# Reshaping a nanobody against a MazG domain

The target is the putative catalytic core domain of a MazG NTP pyrophosphohydrolase from Pseudomonadota: MTDPKFIELIEAATKEAEKAMLKFPQPNYVLLKIAEEAGEVVKEGVHCSEGRGDYKNLKTEITQVIAMLYRLHQEGDQTIGLEPIKNF

The starting binder is a 120-residue nanobody: EVQLVESGGGLVQAGGSLRLSCAASGFTSDYYTMYWYRQAPGKEREWVAAINSRGLTVYADSVKGRFTISRDNSKNTVYLQMNSLKPEDTAVYYCNVRLLDDDDDRDDYWGQGTQVTVSS

Backbone model:
Amino acid sequence: MTDPKFIELIEAATKEAEKAMLKFPQPNYVLLKIAEEAGEVVKEGVHCSEGRGDYKNLKTEITQVIAMLYRLHQEGDQTIGLEPIKNF
Amino acid sequence: EVQLVESGGGLVQAGGSLRLSCAASGFTSDYYTMYWYRQAPGKEREWVAAINSRGLTVYADSVKGRFTISRDNSKNTVYLQMNSLKPEDTAVYYCNVRLLDDDDDRDDYWGQGTQVTVSS
Repeated sequence: MTDPKFIELIEAATKEAEKAMLKFPQPNYVLLKIAEEAGEVVKEGVHCSEGRGDYKNLKTEITQVIAMLYRLHQEGDQTIGLEPIKNF
Repeated sequence: EVQLVESGGGLVQAGGSLRLSCAASGFTSDYYTMYWYRQAPGKEREWVAAINSRGLTVYADSVKGRFTISRDNSKNTVYLQMNSLKPEDTAVYYCNVRLLDDDDDRDDYWGQGTQVTVSS
């Protein structure tokens, strides 16, 4: 990697994921939340491309998608019996 | 109070090695990124390497394969191992810490800098 901003993003996403794991313990619909956060990225990305969005909000939504992907990796999704991906 | 204390700079011949240290104290966040920057006389400060609190590392292209950033969790200290040093690496090296959930400069702390001089 040649850009420190990526590891800053990963740090922020890790913080959000760990916060979510404490506040909303399993079972929790992690896979569905990934889809929701991806939708927010698309929505805010379109707004930014049209000159009516906020790049800080877009960065926040990107962080949330990564956080939920990290959570899926660490814990899986117990609402549908999906095992932690890290085990494979 | 956040404090960053750098050490380990000095004069070394080209091809040699140095290890810089940055001891950090006074901040309580578990979510941060530690950086090394350098600034040569008459040039802009440039980023060299970074490590986050999870141990992920990233390097500028000019130092890849020669420099290694690491940390010692027990001492809250970050290191920069600099190998195969070149005269172009001559600079003041700065340690910096940044909180990731706020871009406010009040959470952006710098050390005093340590001089590295590489003679040909």

The site lies mainly along the target's first helix, with nearby Thr2 and the more distant Lys56. Residues are numbered sequentially along each chain, without an antibody scheme, and belong to the binder unless called the target's. All structures and binding effects here are computed, not measured, and may be mistaken. Each variant is compared with the template, the best design so far.

## p.Arg106Phe

Arg106 sits in CDR3, and its contacts are unknown because the starting design has no reliable pose. Is it true that p.Arg106Phe boosts affinity?

True, predicted affinity goes up. A pose emerges with Phe106 against target Glu8, perhaps because a ring suits the hydrocarbon stem of glutamate. This variant becomes the template.

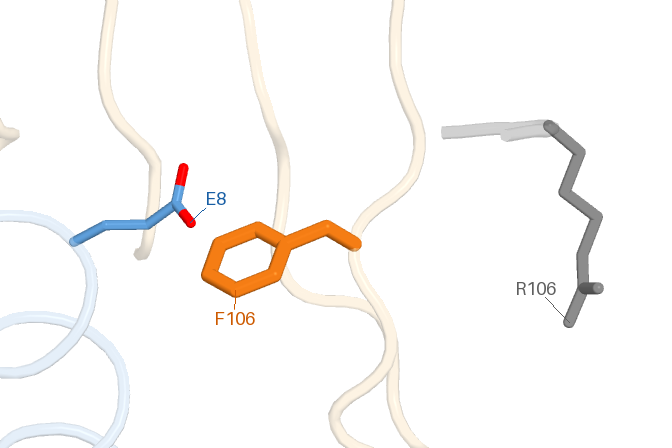
The p.Arg106Phe swap by target Glu8, with the old binder overlaid on the new pose, the old side chain gray, the new one orange and the target blue. Only one of the repeated predictions is pictured each time, with dashes for its possible hydrogen bonds; some don't hold up in repeat predictions, and the text doesn't count them.

## p.Asn52Leu

Asn52 in CDR2 rests against target Ile7 and hydrogen-bonds to its backbone. What is the verdict on p.Asn52Leu?

Strongly detrimental in the prediction, leaving no credible pose. Leucine cannot make that bond, but the cause is uncertain and the result speaks only for this template.

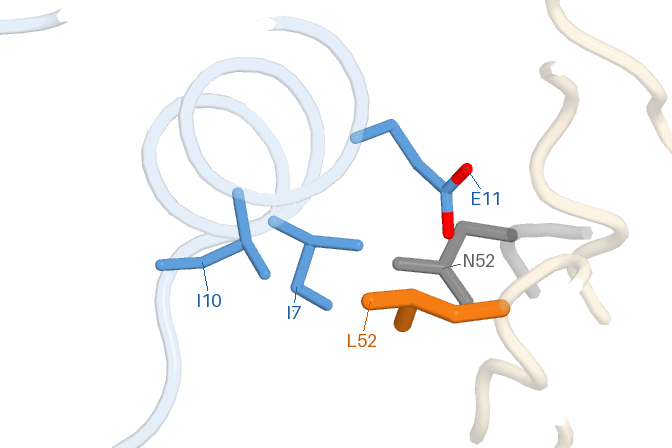
The p.Asn52Leu swap with target Ile7, Ile10 and Glu11.

## p.Ser53Gly, p.Arg54Tyr and p.Asp104Glu

In CDR2, Ser53 hydrogen-bonds to target Glu11, while Arg54 salt-bridges it and touches target Thr14. CDR3's Asp104 pairs with target Lys15 and Lys19, close to Glu16. Would you agree that p.Ser53Gly, p.Arg54Tyr and p.Asp104Glu make a better binder?

Disagree; it is predicted to bind far worse, with no dependable pose. Removing two partners of target Glu11 may be responsible, though no swap is isolated.

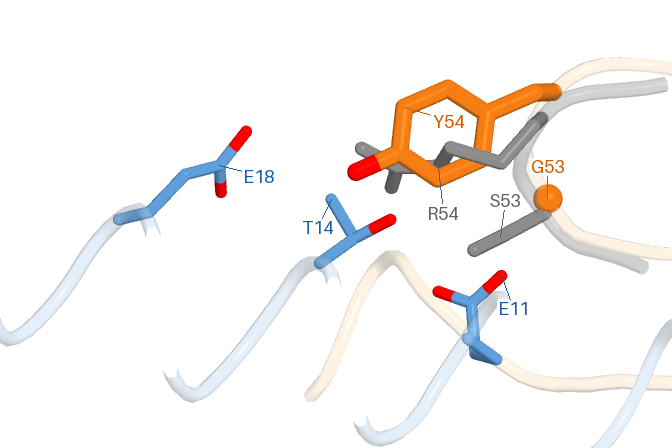
The p.Arg54Tyr and p.Ser53Gly swaps on the template's pose, with target Glu11, Thr14 and Glu18.

## p.Tyr32Phe

Tyr32 in CDR1 only grazes target Glu11. What does p.Tyr32Phe mean for engagement?

Probably no change in modelled engagement. Phe32's backbone bonds to target Glu11, while Asn52 stops packing on target Ile7. The hydroxyl seems dispensable, and the template stays.

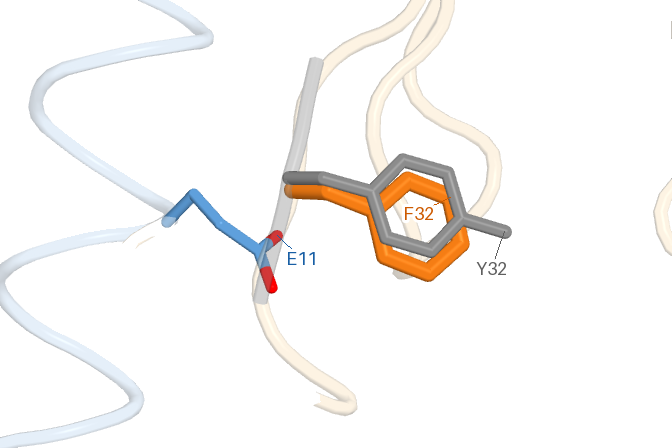
The p.Tyr32Phe swap with target Glu11.

## p.Tyr35Arg

Tyr35 in CDR1 leans on target Pro4 and hydrogen-bonds to Glu8. In which direction does p.Tyr35Arg push binding?

Steeply downward in the prediction, and the pose becomes unreliable. Arginine could pair with glutamate, but its charge may fit poorly beside the nonpolar proline.

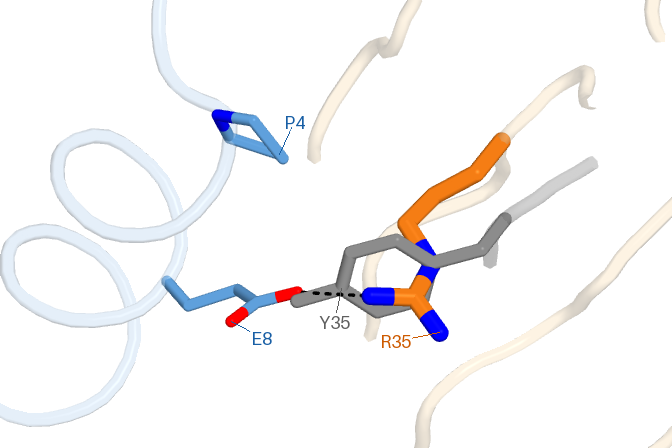
The p.Tyr35Arg swap with target Pro4 and Glu8.

## p.Arg54Lys

Arg54 lies against target Glu11 and Thr14, salt-bridging the former. Does p.Arg54Lys raise, lower or preserve binding?

It preserves predicted binding. Lys54 still touches target Thr14 but pairs with Glu18. Tyr35 gains packing on target Glu8, and Asn52 loses its hydrogen bond. Either positive residue apparently finds an acid here, and the template keeps arginine.

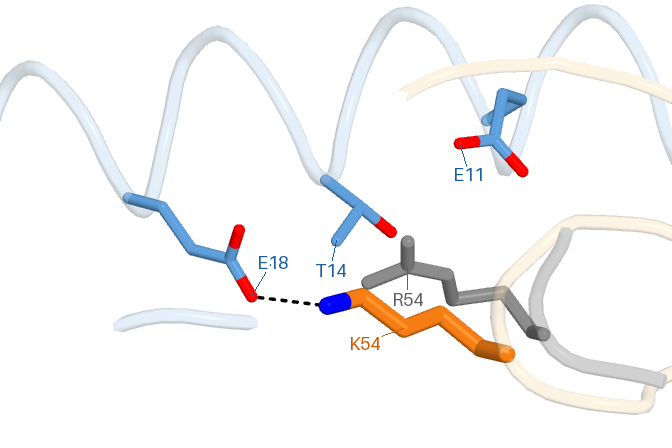
The p.Arg54Lys swap with target Glu11, Thr14 and Glu18.

## p.Ile51Val

Ile51 in CDR2 just brushes target Ile7. True or false, does p.Ile51Val boost affinity?

False; computed affinity stays level. Valine is equally marginal, so the missing carbon probably contributes little. The template is unchanged.

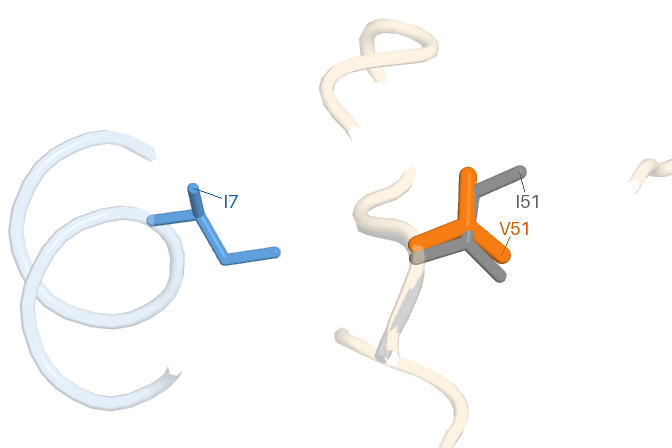
The p.Ile51Val swap with target Ile7.

## p.Tyr31Trp, p.Tyr35Leu, p.Asp104Asn and p.Asp105Glu

CDR1's Tyr31 covers target Glu11, Thr14, Lys15 and Glu18, hydrogen-bonding to the last. Tyr35 meets target Pro4 and Glu8. Asp104 pairs with two target lysines near Glu16, and CDR3's Asp105 scarcely reaches target Lys56. What is the verdict on p.Tyr31Trp, p.Tyr35Leu, p.Asp104Asn and p.Asp105Glu together?

Beneficial in the prediction, and all four enter the template. Trp31 covers the same patch without the hydrogen bond, and Leu35 only skims target Pro4. Asn104 gives up the salt bridges but bonds to target Glu16, while the longer Glu105 salt-bridges target Lys56. Less repulsion and more reach may outweigh some lost contacts with target Ile7 and Thr14, but the credit is shared.

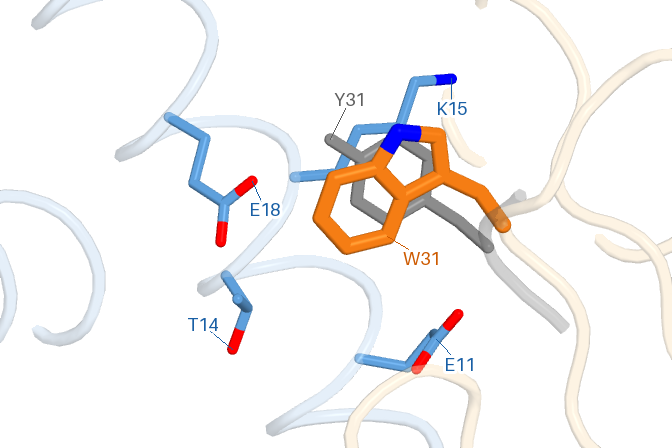
The p.Tyr31Trp swap with target Glu11, Thr14, Lys15 and Glu18.

## p.Trp31Met, p.Leu56Lys and p.Glu105Tyr

Trp31 spans its helical patch, CDR2's Leu56 nestles against target Ile7 and Ile10, and Glu105 pairs with target Lys56. Would you agree that p.Trp31Met, p.Leu56Lys and p.Glu105Tyr improve on the template?

Disagree; predicted binding is much worse, with no trustworthy pose. Losing a broad ring, putting charge beside isoleucines and removing a salt bridge could each contribute.

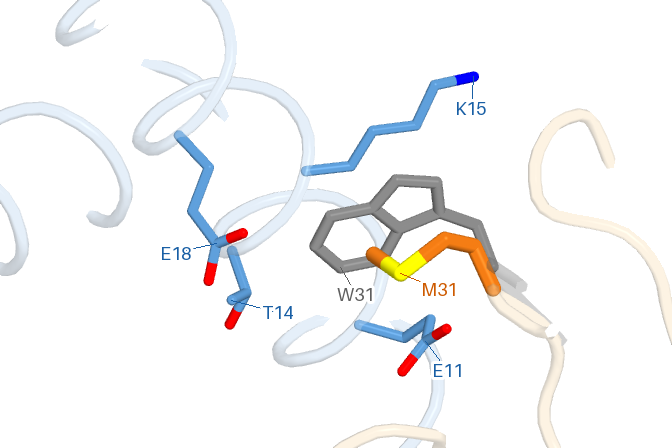
The p.Trp31Met swap on the template's pose, with target Glu11, Thr14, Lys15 and Glu18.

## p.Arg54Lys, p.Arg98Asn and p.Asn104Asp

Arg54 now pairs with target Glu18, CDR3's Arg98 packs and salt-bridges against target Glu8, and Asn104 bonds to target Glu16. What follows for engagement from p.Arg54Lys, p.Arg98Asn and p.Asn104Asp?

Probably far weaker engagement, as modelled, and no convincing pose. Lys54 was tolerated earlier, so suspicion falls on shortening and neutralizing Arg98 or restoring an acid near target Glu16.

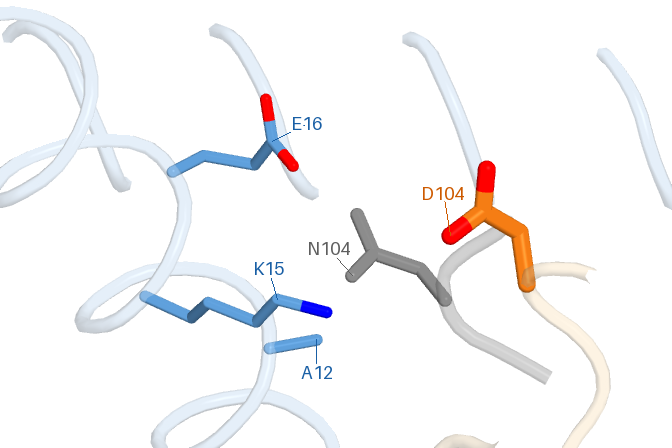
The p.Asn104Asp swap on the template's pose, with target Ala12, Lys15 and Glu16.

## p.Ser29Glu, p.Asn52Leu and p.Thr57Ile

Ser29 in CDR1 has no lasting contact. Asn52 now rests on target Ile7 and Glu11, and CDR2's Thr57 grazes that isoleucine. Which way do p.Ser29Glu, p.Asn52Leu and p.Thr57Ile push binding?

Upward in the prediction, and all three join the template. Neither Glu29 nor Ile57 steadily touches the target, but Leu52 packs against target Ile7, Ile10 and Glu11. Framework Trp47 gains contact with target Ile7 as Leu56 and Val58 lose it. Leucine may fit now because the surroundings have changed, with Asn52's bond to the target backbone already gone.

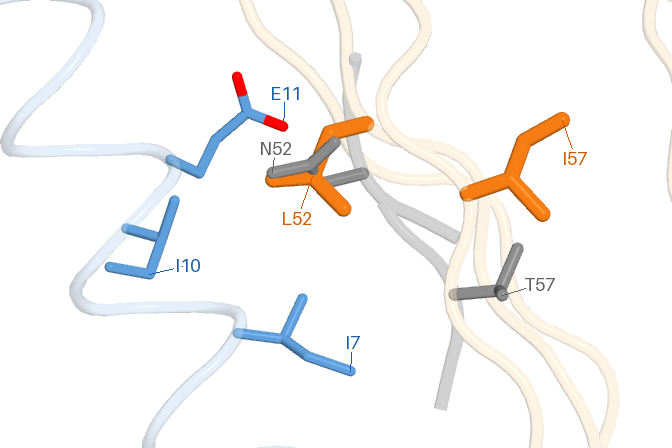
The p.Asn52Leu and p.Thr57Ile swaps with target Ile7, Ile10 and Glu11.

## p.Val58Phe

Val58 in CDR2 rests on target Thr2. Does p.Val58Phe raise, lower or preserve binding?

It raises predicted binding and is carried forward. Phe58 touches both target Thr2 and Ile7, so the larger ring probably buries more nonpolar surface.

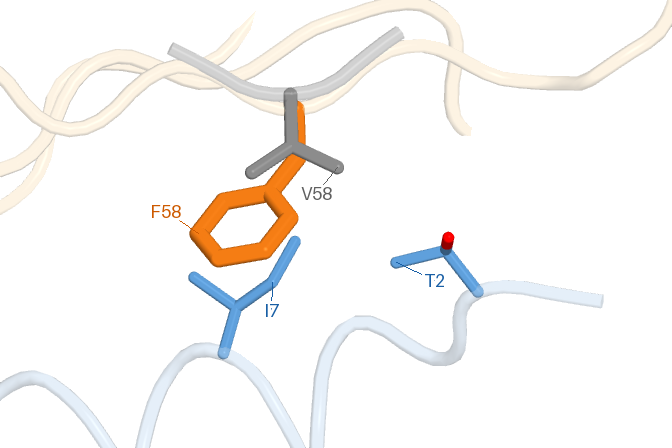
The p.Val58Phe swap with target Thr2 and Ile7.

## p.Arg54Ser, p.Leu56Thr, p.Asp101Tyr and p.Asp102Glu

Arg54 pairs with target Glu18, and Leu56 brushes target Ile10. In CDR3, Asp101 makes a backbone hydrogen bond with target Lys15, which Asp102 hardly touches. Is it true that p.Arg54Ser, p.Leu56Thr, p.Asp101Tyr and p.Asp102Glu boost affinity?

False; predicted affinity drops sharply, and no pose is credible. Losing the positive charge at 54 is one plausible cause among four swaps.

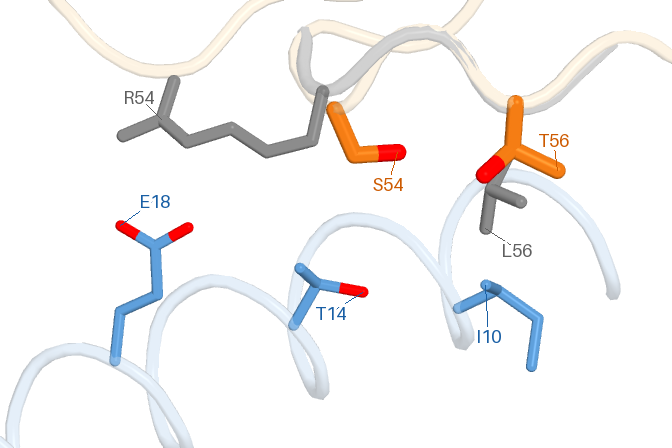
The p.Arg54Ser and p.Leu56Thr swaps on the template's pose, with target Ile10, Thr14 and Glu18.

## p.Leu100Phe

Leu100 in CDR3 fits against target Glu11, Ala12 and Lys15. What is the verdict on p.Leu100Phe?

Neutral in the prediction, so leucine stays. Phe100 lies on target Glu8 and Glu11, while Arg98 trades its salt bridge for a bond to the backbone of target Pro4. The ring seems to redistribute contacts without net gain.

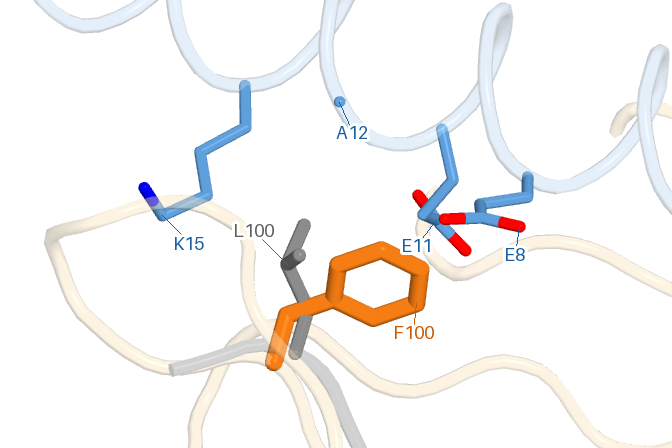
The p.Leu100Phe swap with target Glu8, Glu11, Ala12 and Lys15.

## p.Leu52Ile, p.Leu100Ile, p.Asp101Trp and p.Phe106Val

Leu52 covers target Ile7, Ile10 and Glu11, and Leu100 covers target Glu11, Ala12 and Lys15. Asp101's backbone bonds to that lysine, and Phe106 spans target Glu8 and Glu11. Would you agree that p.Leu52Ile, p.Leu100Ile, p.Asp101Trp and p.Phe106Val give a better binder?

Disagree; it is predicted to bind much worse. Ile52 and Trp101 make only glancing contacts, Ile100 swaps packing on target Lys15 for a backbone bond, and Val106 reaches only target Glu8. Asp102 gains salt bridges to target Lys15 and Lys19, which apparently cannot repay the looser fit.

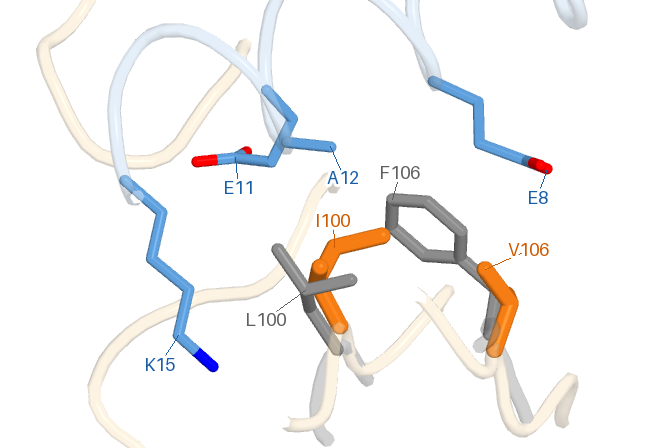
The p.Leu100Ile and p.Phe106Val swaps with target Glu8, Glu11, Ala12 and Lys15.

## p.Ser53Lys

Ser53 hydrogen-bonds to target Glu11 through both backbone and side chain. What does p.Ser53Lys do to engagement?

Probably much weaker engagement, by the prediction, with no reliable pose. Despite its complementary charge, lysine may be too long for a spot that suits a small hydroxyl.

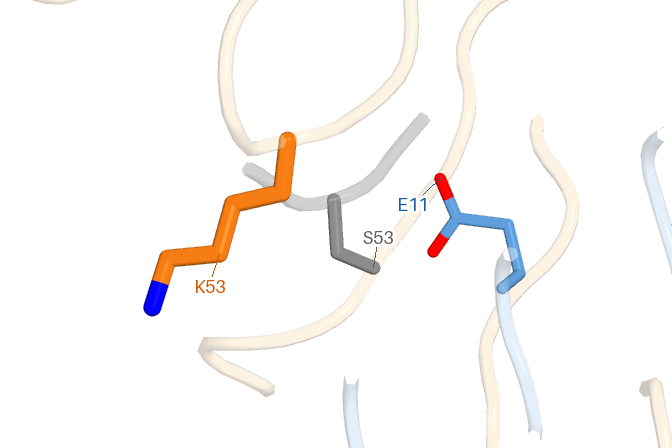
The p.Ser53Lys swap with target Glu11.

## p.Leu52Asn

Leu52 sits against target Ile7, Ile10 and Glu11. In which direction does p.Leu52Asn push binding?

Sharply downward in the prediction. Asn52 packs and hydrogen-bonds on target Glu11 but leaves both isoleucines. Ala50 loses target Ile7, and Thr33 and Ser53 each lose a bond to target Glu11, though Tyr32 gains one. This single swap suggests that the present template depends on leucine's nonpolar fit.

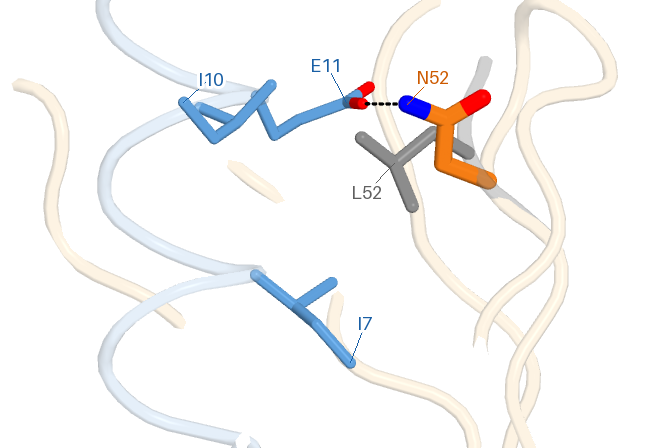
The p.Leu52Asn swap with target Ile7, Ile10 and Glu11.

## p.Trp31Tyr, p.Leu52Thr, p.Asn104Asp and p.Glu105Asp

Trp31 and Leu52 cover their helical patches. Asn104 touches target Ala12 and bonds to Lys15 and Glu16, and Glu105 pairs with target Lys56. Do p.Trp31Tyr, p.Leu52Thr, p.Asn104Asp and p.Glu105Asp raise, lower or preserve binding?

They lower predicted binding greatly. Tyr31 keeps the packing and adds a bond to target Glu18, but Thr52 only skims target Ile7 and Glu11. Asp104 pairs with target Lys15 while facing the like charge of Glu16, and Asp105 loses the salt bridge. Shorter side chains and repulsion may share the blame.

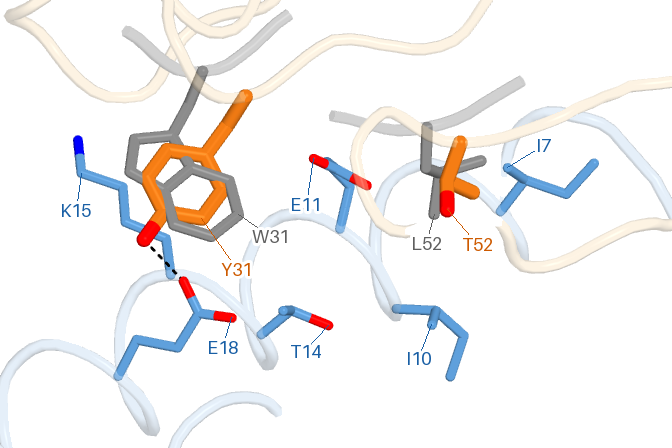
The p.Trp31Tyr and p.Leu52Thr swaps with target Ile7, Ile10, Glu11, Thr14, Lys15 and Glu18.

## What this target asks of a binder

The best design is the template completed by p.Val58Phe: EVQLVESGGGLVQAGGSLRLSCAASGFTEDWYTMLWYRQAPGKEREWVAAILSRGLIFYADSVKGRFTISRDNSKNTVYLQMNSLKPEDTAVYYCNVRLLDDDNEFDDYWGQGTQVTVSS

It carries Glu29, Trp31, Leu35, Leu52, Ile57, Phe58, Asn104, Glu105 and Phe106. Its predicted binding is far better than the start's, with moderate confidence in the interface.

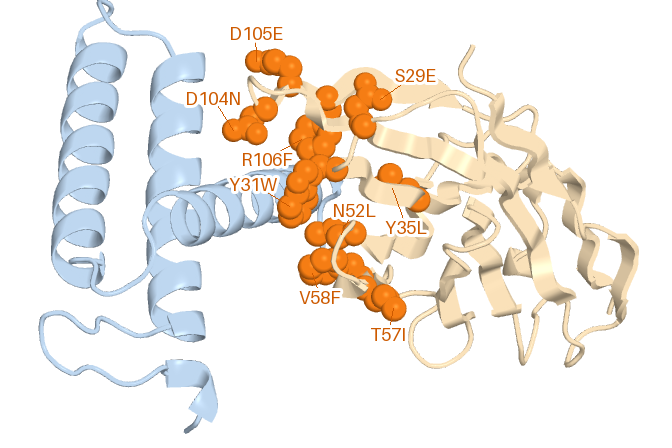
The whole final complex, with the target pale blue, the binder pale orange and side chains that differ from the start as orange spheres.

The predictions favor nonpolar cover around target Ile7, supplied by Trp47, Ala50, Leu52 and Phe58. They also favor broad hydrophobic side chains along the helix, with Trp31, Leu100 and Phe106 lying on the stems of its charged residues. Single swaps support Phe58, Phe106 and, in this setting, Leu52.

The favored polar partners are small hydroxyls at 33 and 53 for target Glu11, a positive residue at 54 for target Glu18, and Arg98 for target Glu8, although that bridge can be traded away. Neutral Asn104 appears to suit target Lys15 and Glu16, and Glu105 has the length to reach target Lys56, but neither was tested alone.

The predictions argue against arginine at 35, lysine at 53 and, once the surrounding packing is established, smaller polar residues at 52. On this charged helix, complementary charge seems to help only where the side chain also fits.